Engineer: An aspartate stands out on a loop beside a hydrophobic patch of this target, a DUF5094 domain-containing protein from Vairimorpha.

The target is: MKTPKKRMTLKTPKRSTKATFKSNDHTKGKKEEVVPVSDKIDDPYKTINELEIDIKNTEKDLINSLQKENELLRSTNLYVQFLGLDISQVGDKYVVKYNSDKDNRFLHFELVPEEDMFVYSLVNSENIDELGVLGDEISFEKGQIAKFFYKVMEIMISD

The starting minibinder is: QIYYNFTPEELAEIRRRAARYMGFFNIENPDDLIVYVDSDGGINFVSRSFYYYIKDGKGFFFLN

Here is the predicted structure of the unmutated complex.
Amino acid sequence: MKTPKKRMTLKTPKRSTKATFKSNDHTKGKKEEVVPVSDKIDDPYKTINELEIDIKNTEKDLINSLQKENELLRSTNLYVQFLGLDISQVGDKYVVKYNSDKDNRFLHFELVPEEDMFVYSLVNSENIDELGVLGDEISFEKGQIAKFFYKVMEIMISD
Amino acid sequence: QIYYNFTPEELAEIRRRAARYMGFFNIENPDDLIVYVDSDGGINFVSRSFYYYIKDGKGFFFLN
């Protein structure tokens, strides 16, 4: 007899305003530095505002550069490009997302290594009529990984 | 194998799993597949080309 296992009673959590920010006070021994002062003095009030603008612009440039590098790295993943096979690592899990042109099939699963084994867990599947053993949580020896993926590809591309 | 503790519903489930796994492992001849339930209640699917064990929704396989 099945009983409801889960009842969502959600009260909107009211985020209490907590802004405890500790300014780090690094009291260091003062080094006296004697630097000749230039006779040419720019407007000091403009200099402070100009430095803040320069810092923000540098941060934007860095963010843009990192975003472009991330886009380039994603576009050069040949396993995704040729096979529709996206394998990534999240912590100690391997996350596999497989997109096939055959009937727009999609398979999302995880592989967790445990000693000399992998443990497979299904996350989601789309447009696949029969999963076979891929509908179960299964374990297999790490040396079987190529044979495992061969069977996955059969499900994803065969009639 | 001897499976006289199974209800008709359990036997139908075992047959449905066997047919599904024969397709997954590319076995066309049912005589190439041996199915039995061990004393712990695990279902064993054995052939020359693979072994599959399942109990309580957790499986294990090995492909030759």

How do they meet?

Analyst: That aspartate, D136, contacts binder R17, Y21, Y52 and I54. The binder's first helix covers the patch around V133, and its fourth strand pairs with the target strand at S139. Positions up to 64 here are the binder's, and those above 100 the target's. All structures and binding outcomes are computed, not measured.

Engineer: Does the F60E variant retain, exceed or fall short of the starting design's predicted binding?

Analyst: It falls far short. F60, on the fourth strand, rests against target M117 and F140, and glutamate leaves no reliable pose. A charge probably suits those hydrophobic neighbours poorly.

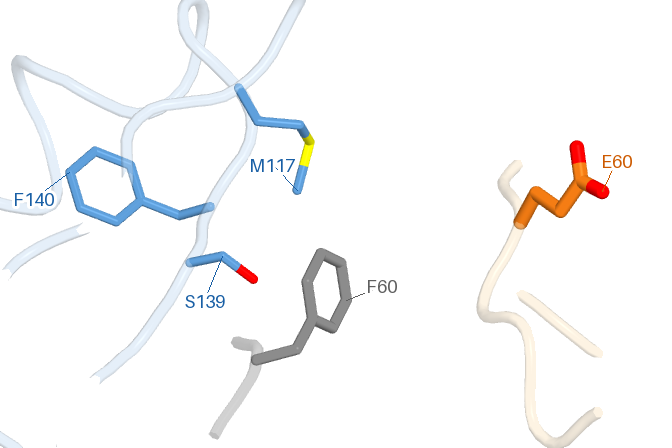
F60E laid onto the parent pose near M117, S139 and F140, with the old side chain gray, the new orange and target residues blue. Only one of the repeated predictions is pictured each time, with dashes for its possible hydrogen bonds; the text goes by what most predictions agree on, which may be fewer bonds.

Engineer: What happens to binding with F24I and F61Q?

Analyst: It is predicted to get much weaker, with no convincing complex. Helix residue F24 covers G132, V133, L134, K151 and I155, while strand residue F61 meets I138, F140 and F148. Two hydrophobic contacts change together, so neither can be singled out.

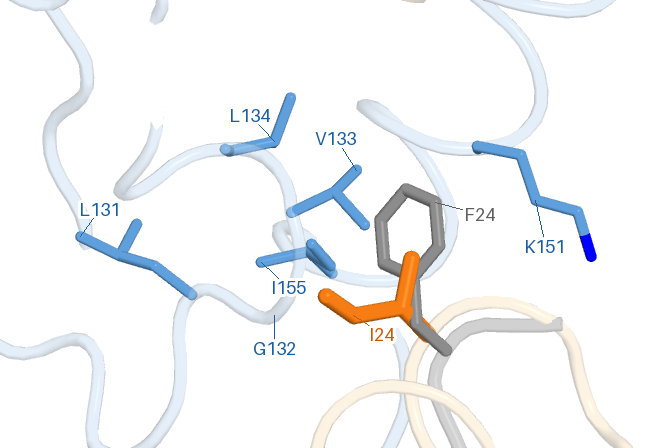
F24I laid onto the parent pose near V133, L134, K151 and I155.

Engineer: I only have budget for variants that improve binding. Does F61I qualify?

Analyst: It qualifies; predicted binding goes up. Isoleucine keeps the packing against I138 and F140 and the backbone pairing with S139, but loses F148. Binder N26 also loses its hydrogen bond to E154, and F60 its contact with F140, so the contacts don't explain the gain. This becomes the parent sequence, the one that replacements are made on and compared with.

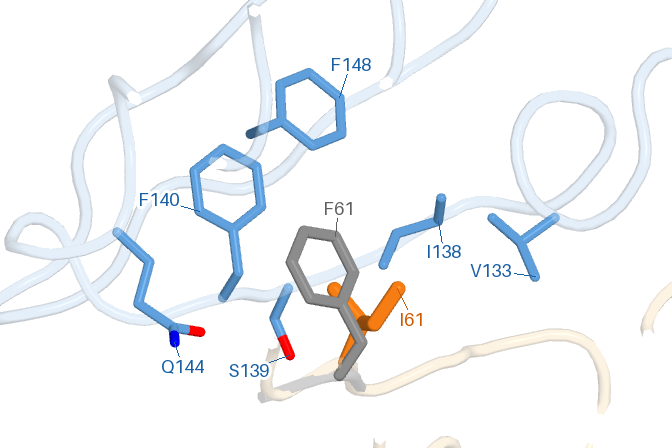
F61I near I138, S139, F140 and F148.

Engineer: Does the variant with R20A and F62R enhance binding?

Analyst: Yes, it enhances predicted binding, and both replacements carry forward. On the helix, A20 still touches E130 but gives up the salt bridge, and F25 loses V133. On the strand, R62 trades packing against E141 and Q144 for a salt bridge with E141. That charge pairing plausibly helps, though this variant cannot divide the credit.

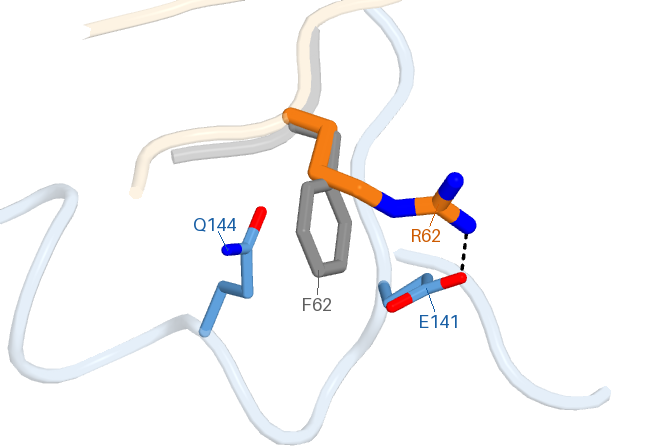
F62R beside E141 and Q144.

Engineer: True or false: the variant with I61Q and L63D binds less tightly than the parent sequence.

Analyst: True, far less tightly in the prediction, which finds no dependable pose. In the parent sequence, I61 touches V133 and pairs with S139, while L63 lies against K147 and makes a backbone hydrogen bond to Q144. Two polar side chains may deprive this strand of needed nonpolar surface.

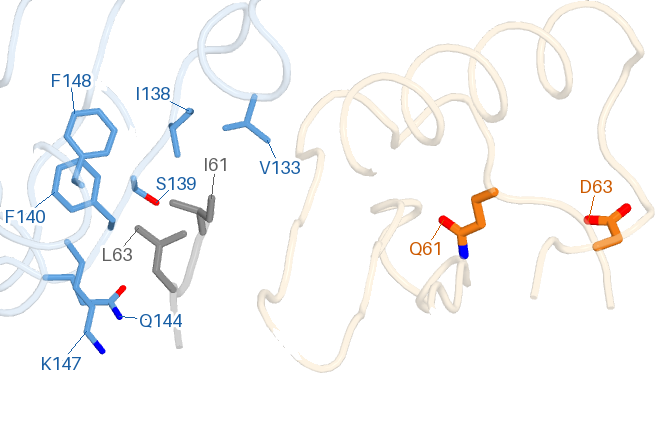
I61Q and L63D laid onto the parent pose near V133, S139, Q144 and K147.

Engineer: Does binding get worse or better with F24H and Y52T?

Analyst: Much worse, the prediction suggests, and the binder's placement becomes uncertain. F24 spans the hydrophobic patch, and Y52, on the third strand, touches V133 and I138 while hydrogen-bonding to D136. Histidine is more polar than phenylalanine and threonine much shorter than tyrosine, so either could be responsible.

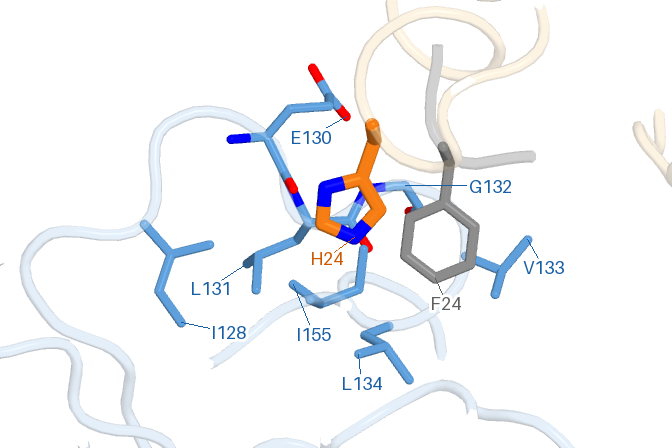
F24H laid onto the parent pose near L131, V133, L134 and I155.

Engineer: Does A20R retain, exceed or fall short of the parent sequence's binding?

Analyst: It is predicted to fall short. The restored arginine touches E130, as alanine does, but forms no salt bridge, and F25 regains V133. Alanine is thus preferred in this background, although the contacts don't show why.

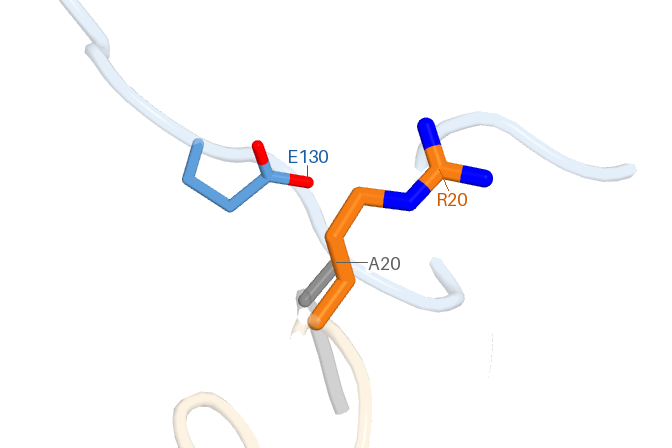
A20R beside E130.

Engineer: What happens if we go with F25E?

Analyst: Modelled binding gets weaker. Helix residue F25 leans on K151, whereas glutamate finds no lasting partner, despite the lysine's opposite charge. Neighbouring F24 also loses L131, G132 and L134, suggesting that the ring at 25 helps seat this end of the helix.

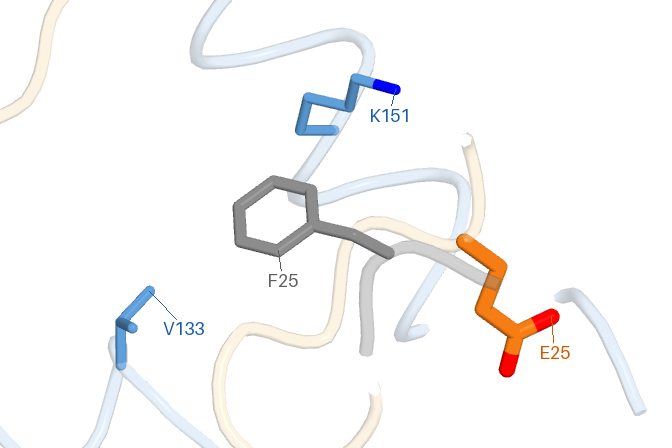
F25E near V133 and K151.

Engineer: Does Y21L with F60L qualify for my budget?

Analyst: It doesn't; predicted binding drops sharply, with no trustworthy pose. Helix residue Y21 covers G132 and V133 and hydrogen-bonds to D136, while F60 touches M117. Leucine stays hydrophobic but supplies neither ring nor hydroxyl, so shape or hydrogen bonding may matter. The two effects aren't separated.

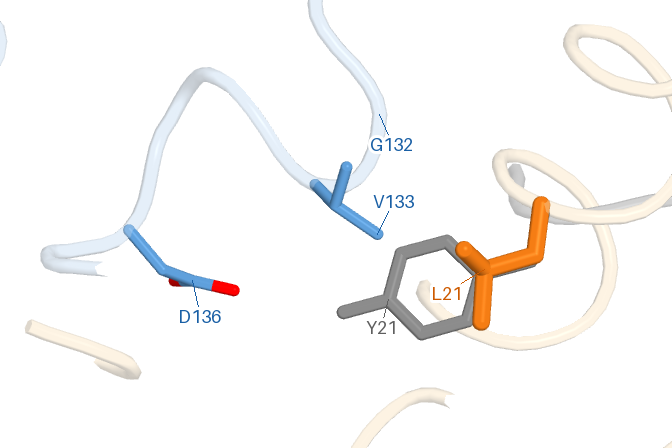
Y21L laid onto the parent pose near G132, V133 and D136.

Engineer: Do G23K and G59A together enhance binding?

Analyst: No, they reduce predicted binding. K23, on the helix, makes no stable contact, like the glycine before it. A59 keeps the backbone pairing with E137 and S139 and touches I138, but loses another hydrogen bond to S139. F60 gains S139, while F24 loses L131, G132 and its bond to K151. Either added side chain might disturb the fit.

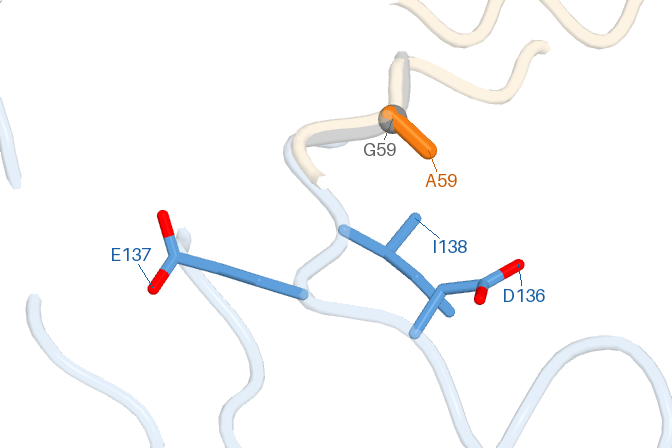
G59A near D136, E137 and I138, with the parent laid onto the new pose.

Engineer: True or false: the variant with Y52E and N64D binds less tightly than the parent sequence.

Analyst: True; it is predicted to bind far less tightly, and no clear complex emerges. Terminal N64 only grazes K147, whereas Y52 engages V133, I138 and D136. Putting an acid in place of that ring, beside D136, is the likelier cause, though it isn't isolated.

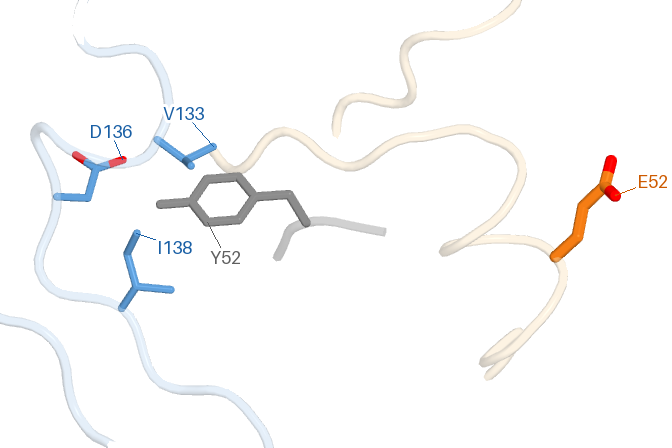
Y52E laid onto the parent pose near V133, D136 and I138.

Engineer: Is binding worse or better with G59S and F60D?

Analyst: It is expected to be far worse, with no settled pose. G59 pairs with the target's backbone and F60 rests on M117. Aspartate at 60 echoes the earlier glutamate result, and serine may also crowd the paired strands.

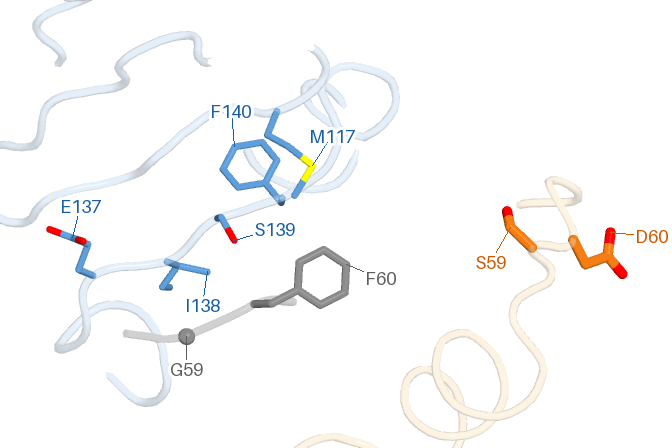
G59S and F60D laid onto the parent pose near M117, E137 and S139.

Engineer: Does F24E with G57K retain, exceed or fall short of the parent sequence's binding?

Analyst: It falls far short in the prediction, which cannot place the binder reliably. Loop residue G57 only brushes E137, while F24 covers much of the hydrophobic patch. The cost of burying a charge there is a plausible reason, but K57 may contribute.

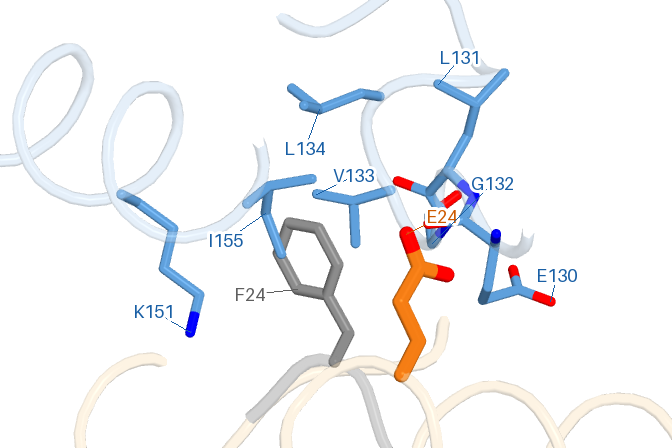
F24E laid onto the parent pose near V133, L134, K151 and I155.

Engineer: What happens with G23K alone?

Analyst: Predicted binding gets much weaker, and no credible pose remains. G23 has no steady target contact to lose, so the contacts leave this unexplained.

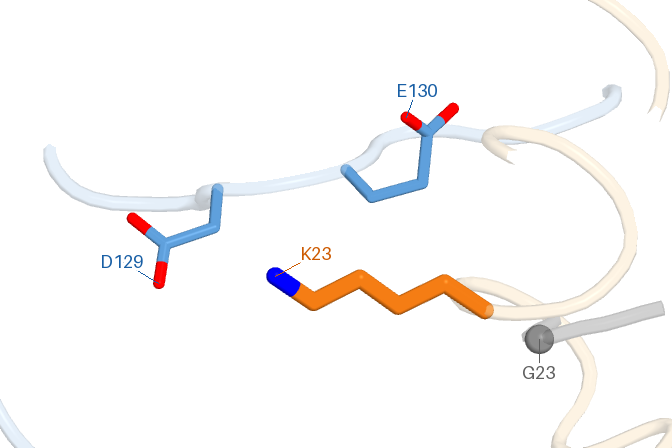
G23K laid onto the parent pose near D129 and E130.

Engineer: Does G23K with I61L qualify for my budget?

Analyst: It qualifies; computed binding goes up, and this becomes the parent sequence. Unlike glycine, K23 now forms a salt bridge with D129 and lies against E130, a good match for that acidic loop. L61 keeps the backbone pairing with S139 but loses isoleucine's contact with V133. Since G23K alone fares badly, its effect seems to depend on position 61. I61L isn't tested alone.

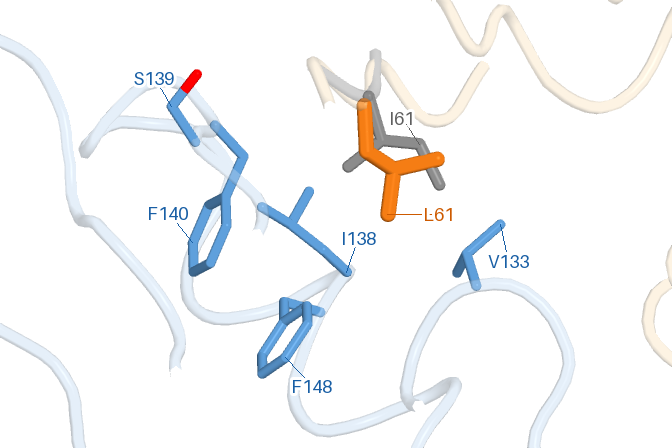
I61L near V133, I138, S139, F140 and F148.

Engineer: Does the variant with F24Q and F25Q enhance binding?

Analyst: No, it greatly reduces predicted binding. F24 covers the patch and F25 touches V133 and K151, but neither glutamine holds a contact. The binder shifts, and K23 loses D129 and E130. Polar amides are probably poor substitutes on this nonpolar surface.

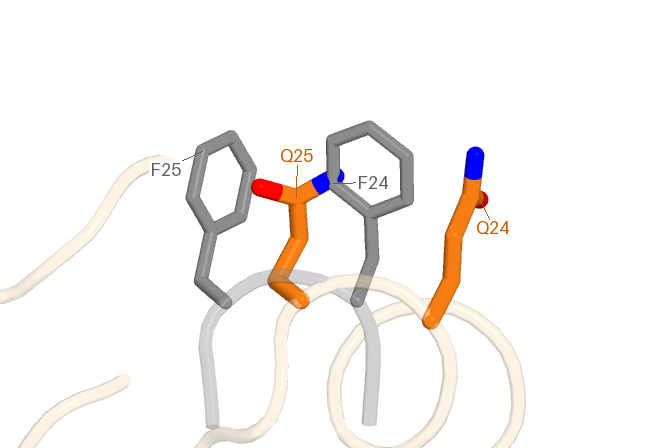
F24Q and F25Q, with the parent laid onto the new pose and no target residue close enough to draw.

Engineer: True or false: the variant with Y52F and G59S binds less tightly than the parent sequence.

Analyst: True, much less tightly as modelled. F52 touches V133, D136 and I138 but lacks the hydroxyl that bonds to D136. S59 pairs with S139 but no longer with E137. I54 also loses D136, while L63 gains F148. The missing hydrogen bonds may explain the drop, with neither replacement isolated.

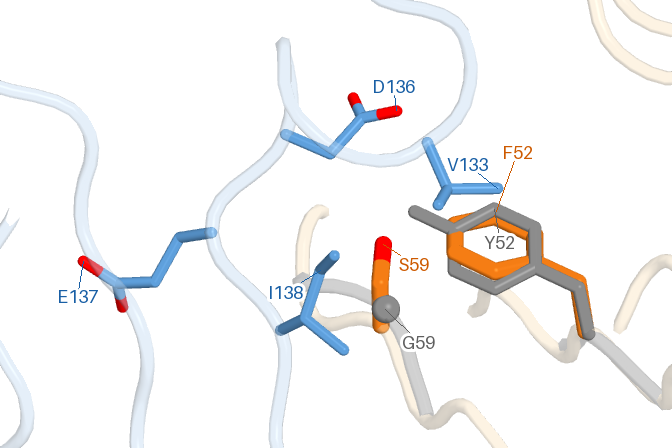
Y52F and G59S near V133, D136, E137 and I138.

Engineer: Does binding get worse or better with F60T?

Analyst: Far worse, by the prediction. Threonine loses the M117 contact, the binder moves, and K23's salt bridge with D129 breaks. Since an uncharged replacement also fares badly, position 60 probably needs hydrophobic bulk.

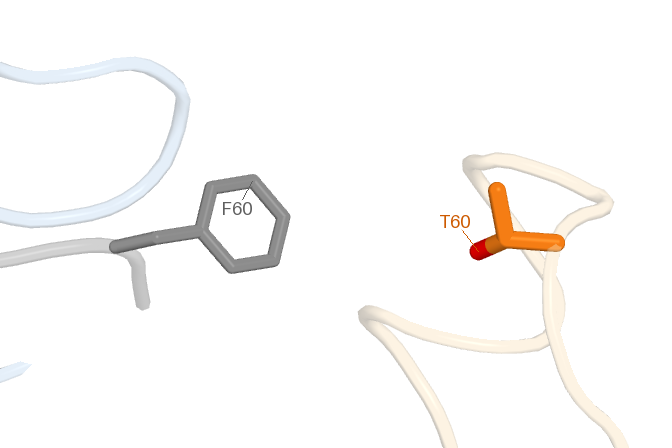
F60T, with the parent laid onto the new pose and no target residue close enough to draw.

Engineer: Does F24I retain, exceed or fall short of the parent sequence's binding?

Analyst: It roughly retains it in the prediction. Isoleucine keeps G132, I155 and the backbone hydrogen bond to K151, but gives up phenylalanine's other packing. L61 gains F148, and K23 loses its salt bridge. A smaller hydrophobic residue apparently suffices, which points to F61Q in the earlier pair, although the background differs. The parent sequence stays.

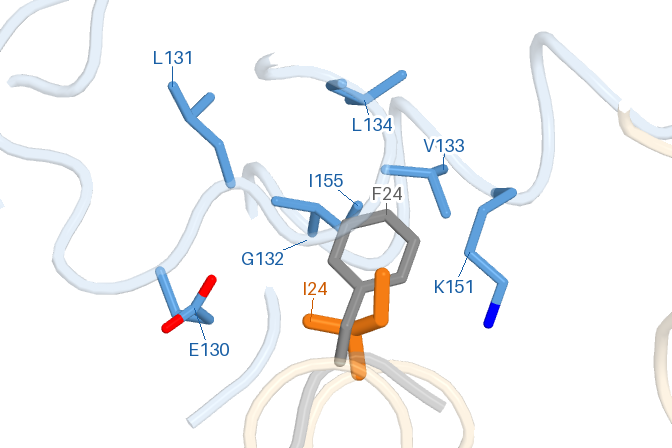
F24I near G132, V133, L134, K151 and I155.

Engineer: Which design is best overall?

Analyst: The one carrying R20A, G23K, F61L and F62R relative to the start. It is predicted to bind far better than the starting design, with a confidently modelled interface.

Its sequence is: QIYYNFTPEELAEIRRRAAAYMKFFNIENPDDLIVYVDSDGGINFVSRSFYYYIKDGKGFLRLN

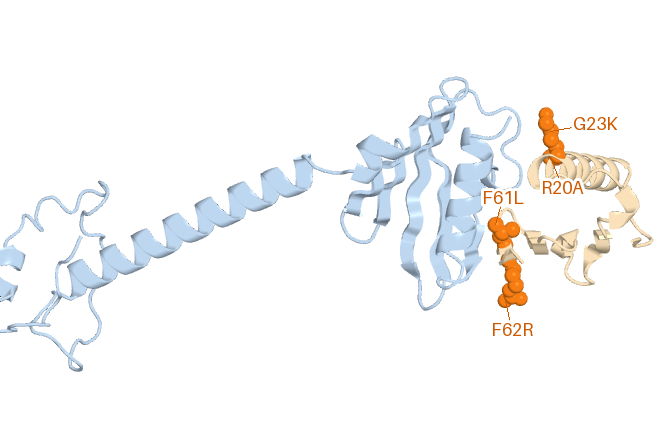
The final complex, with the target pale blue, the binder pale orange and side chains that differ from the start as orange spheres.

Engineer: What does this target want from a binder?

Analyst: The predictions favor a helix that covers the patch around V133, K151 and I155 with Y21, F25 and either phenylalanine or isoleucine at 24. Beside it, they favor a strand paired with E137 and S139, carrying phenylalanine at 60 against M117 and an aliphatic residue at 61. The best design also keeps G59 in that pairing, L63 against K147, and R17, Y52 and I54 around D136, though none of these, nor Y21, is tested alone.

At the edges, the favored design sets R62 against E141 and K23 against D129, with alanine at 20. That lysine is favored only alongside L61. The predictions argue against acidic or small polar residues at 60 and glutamate at 25. Less directly, through paired replacements, they disfavor polar residues at 24 and 61, a side chain at 59, and loss of the tyrosine at 52.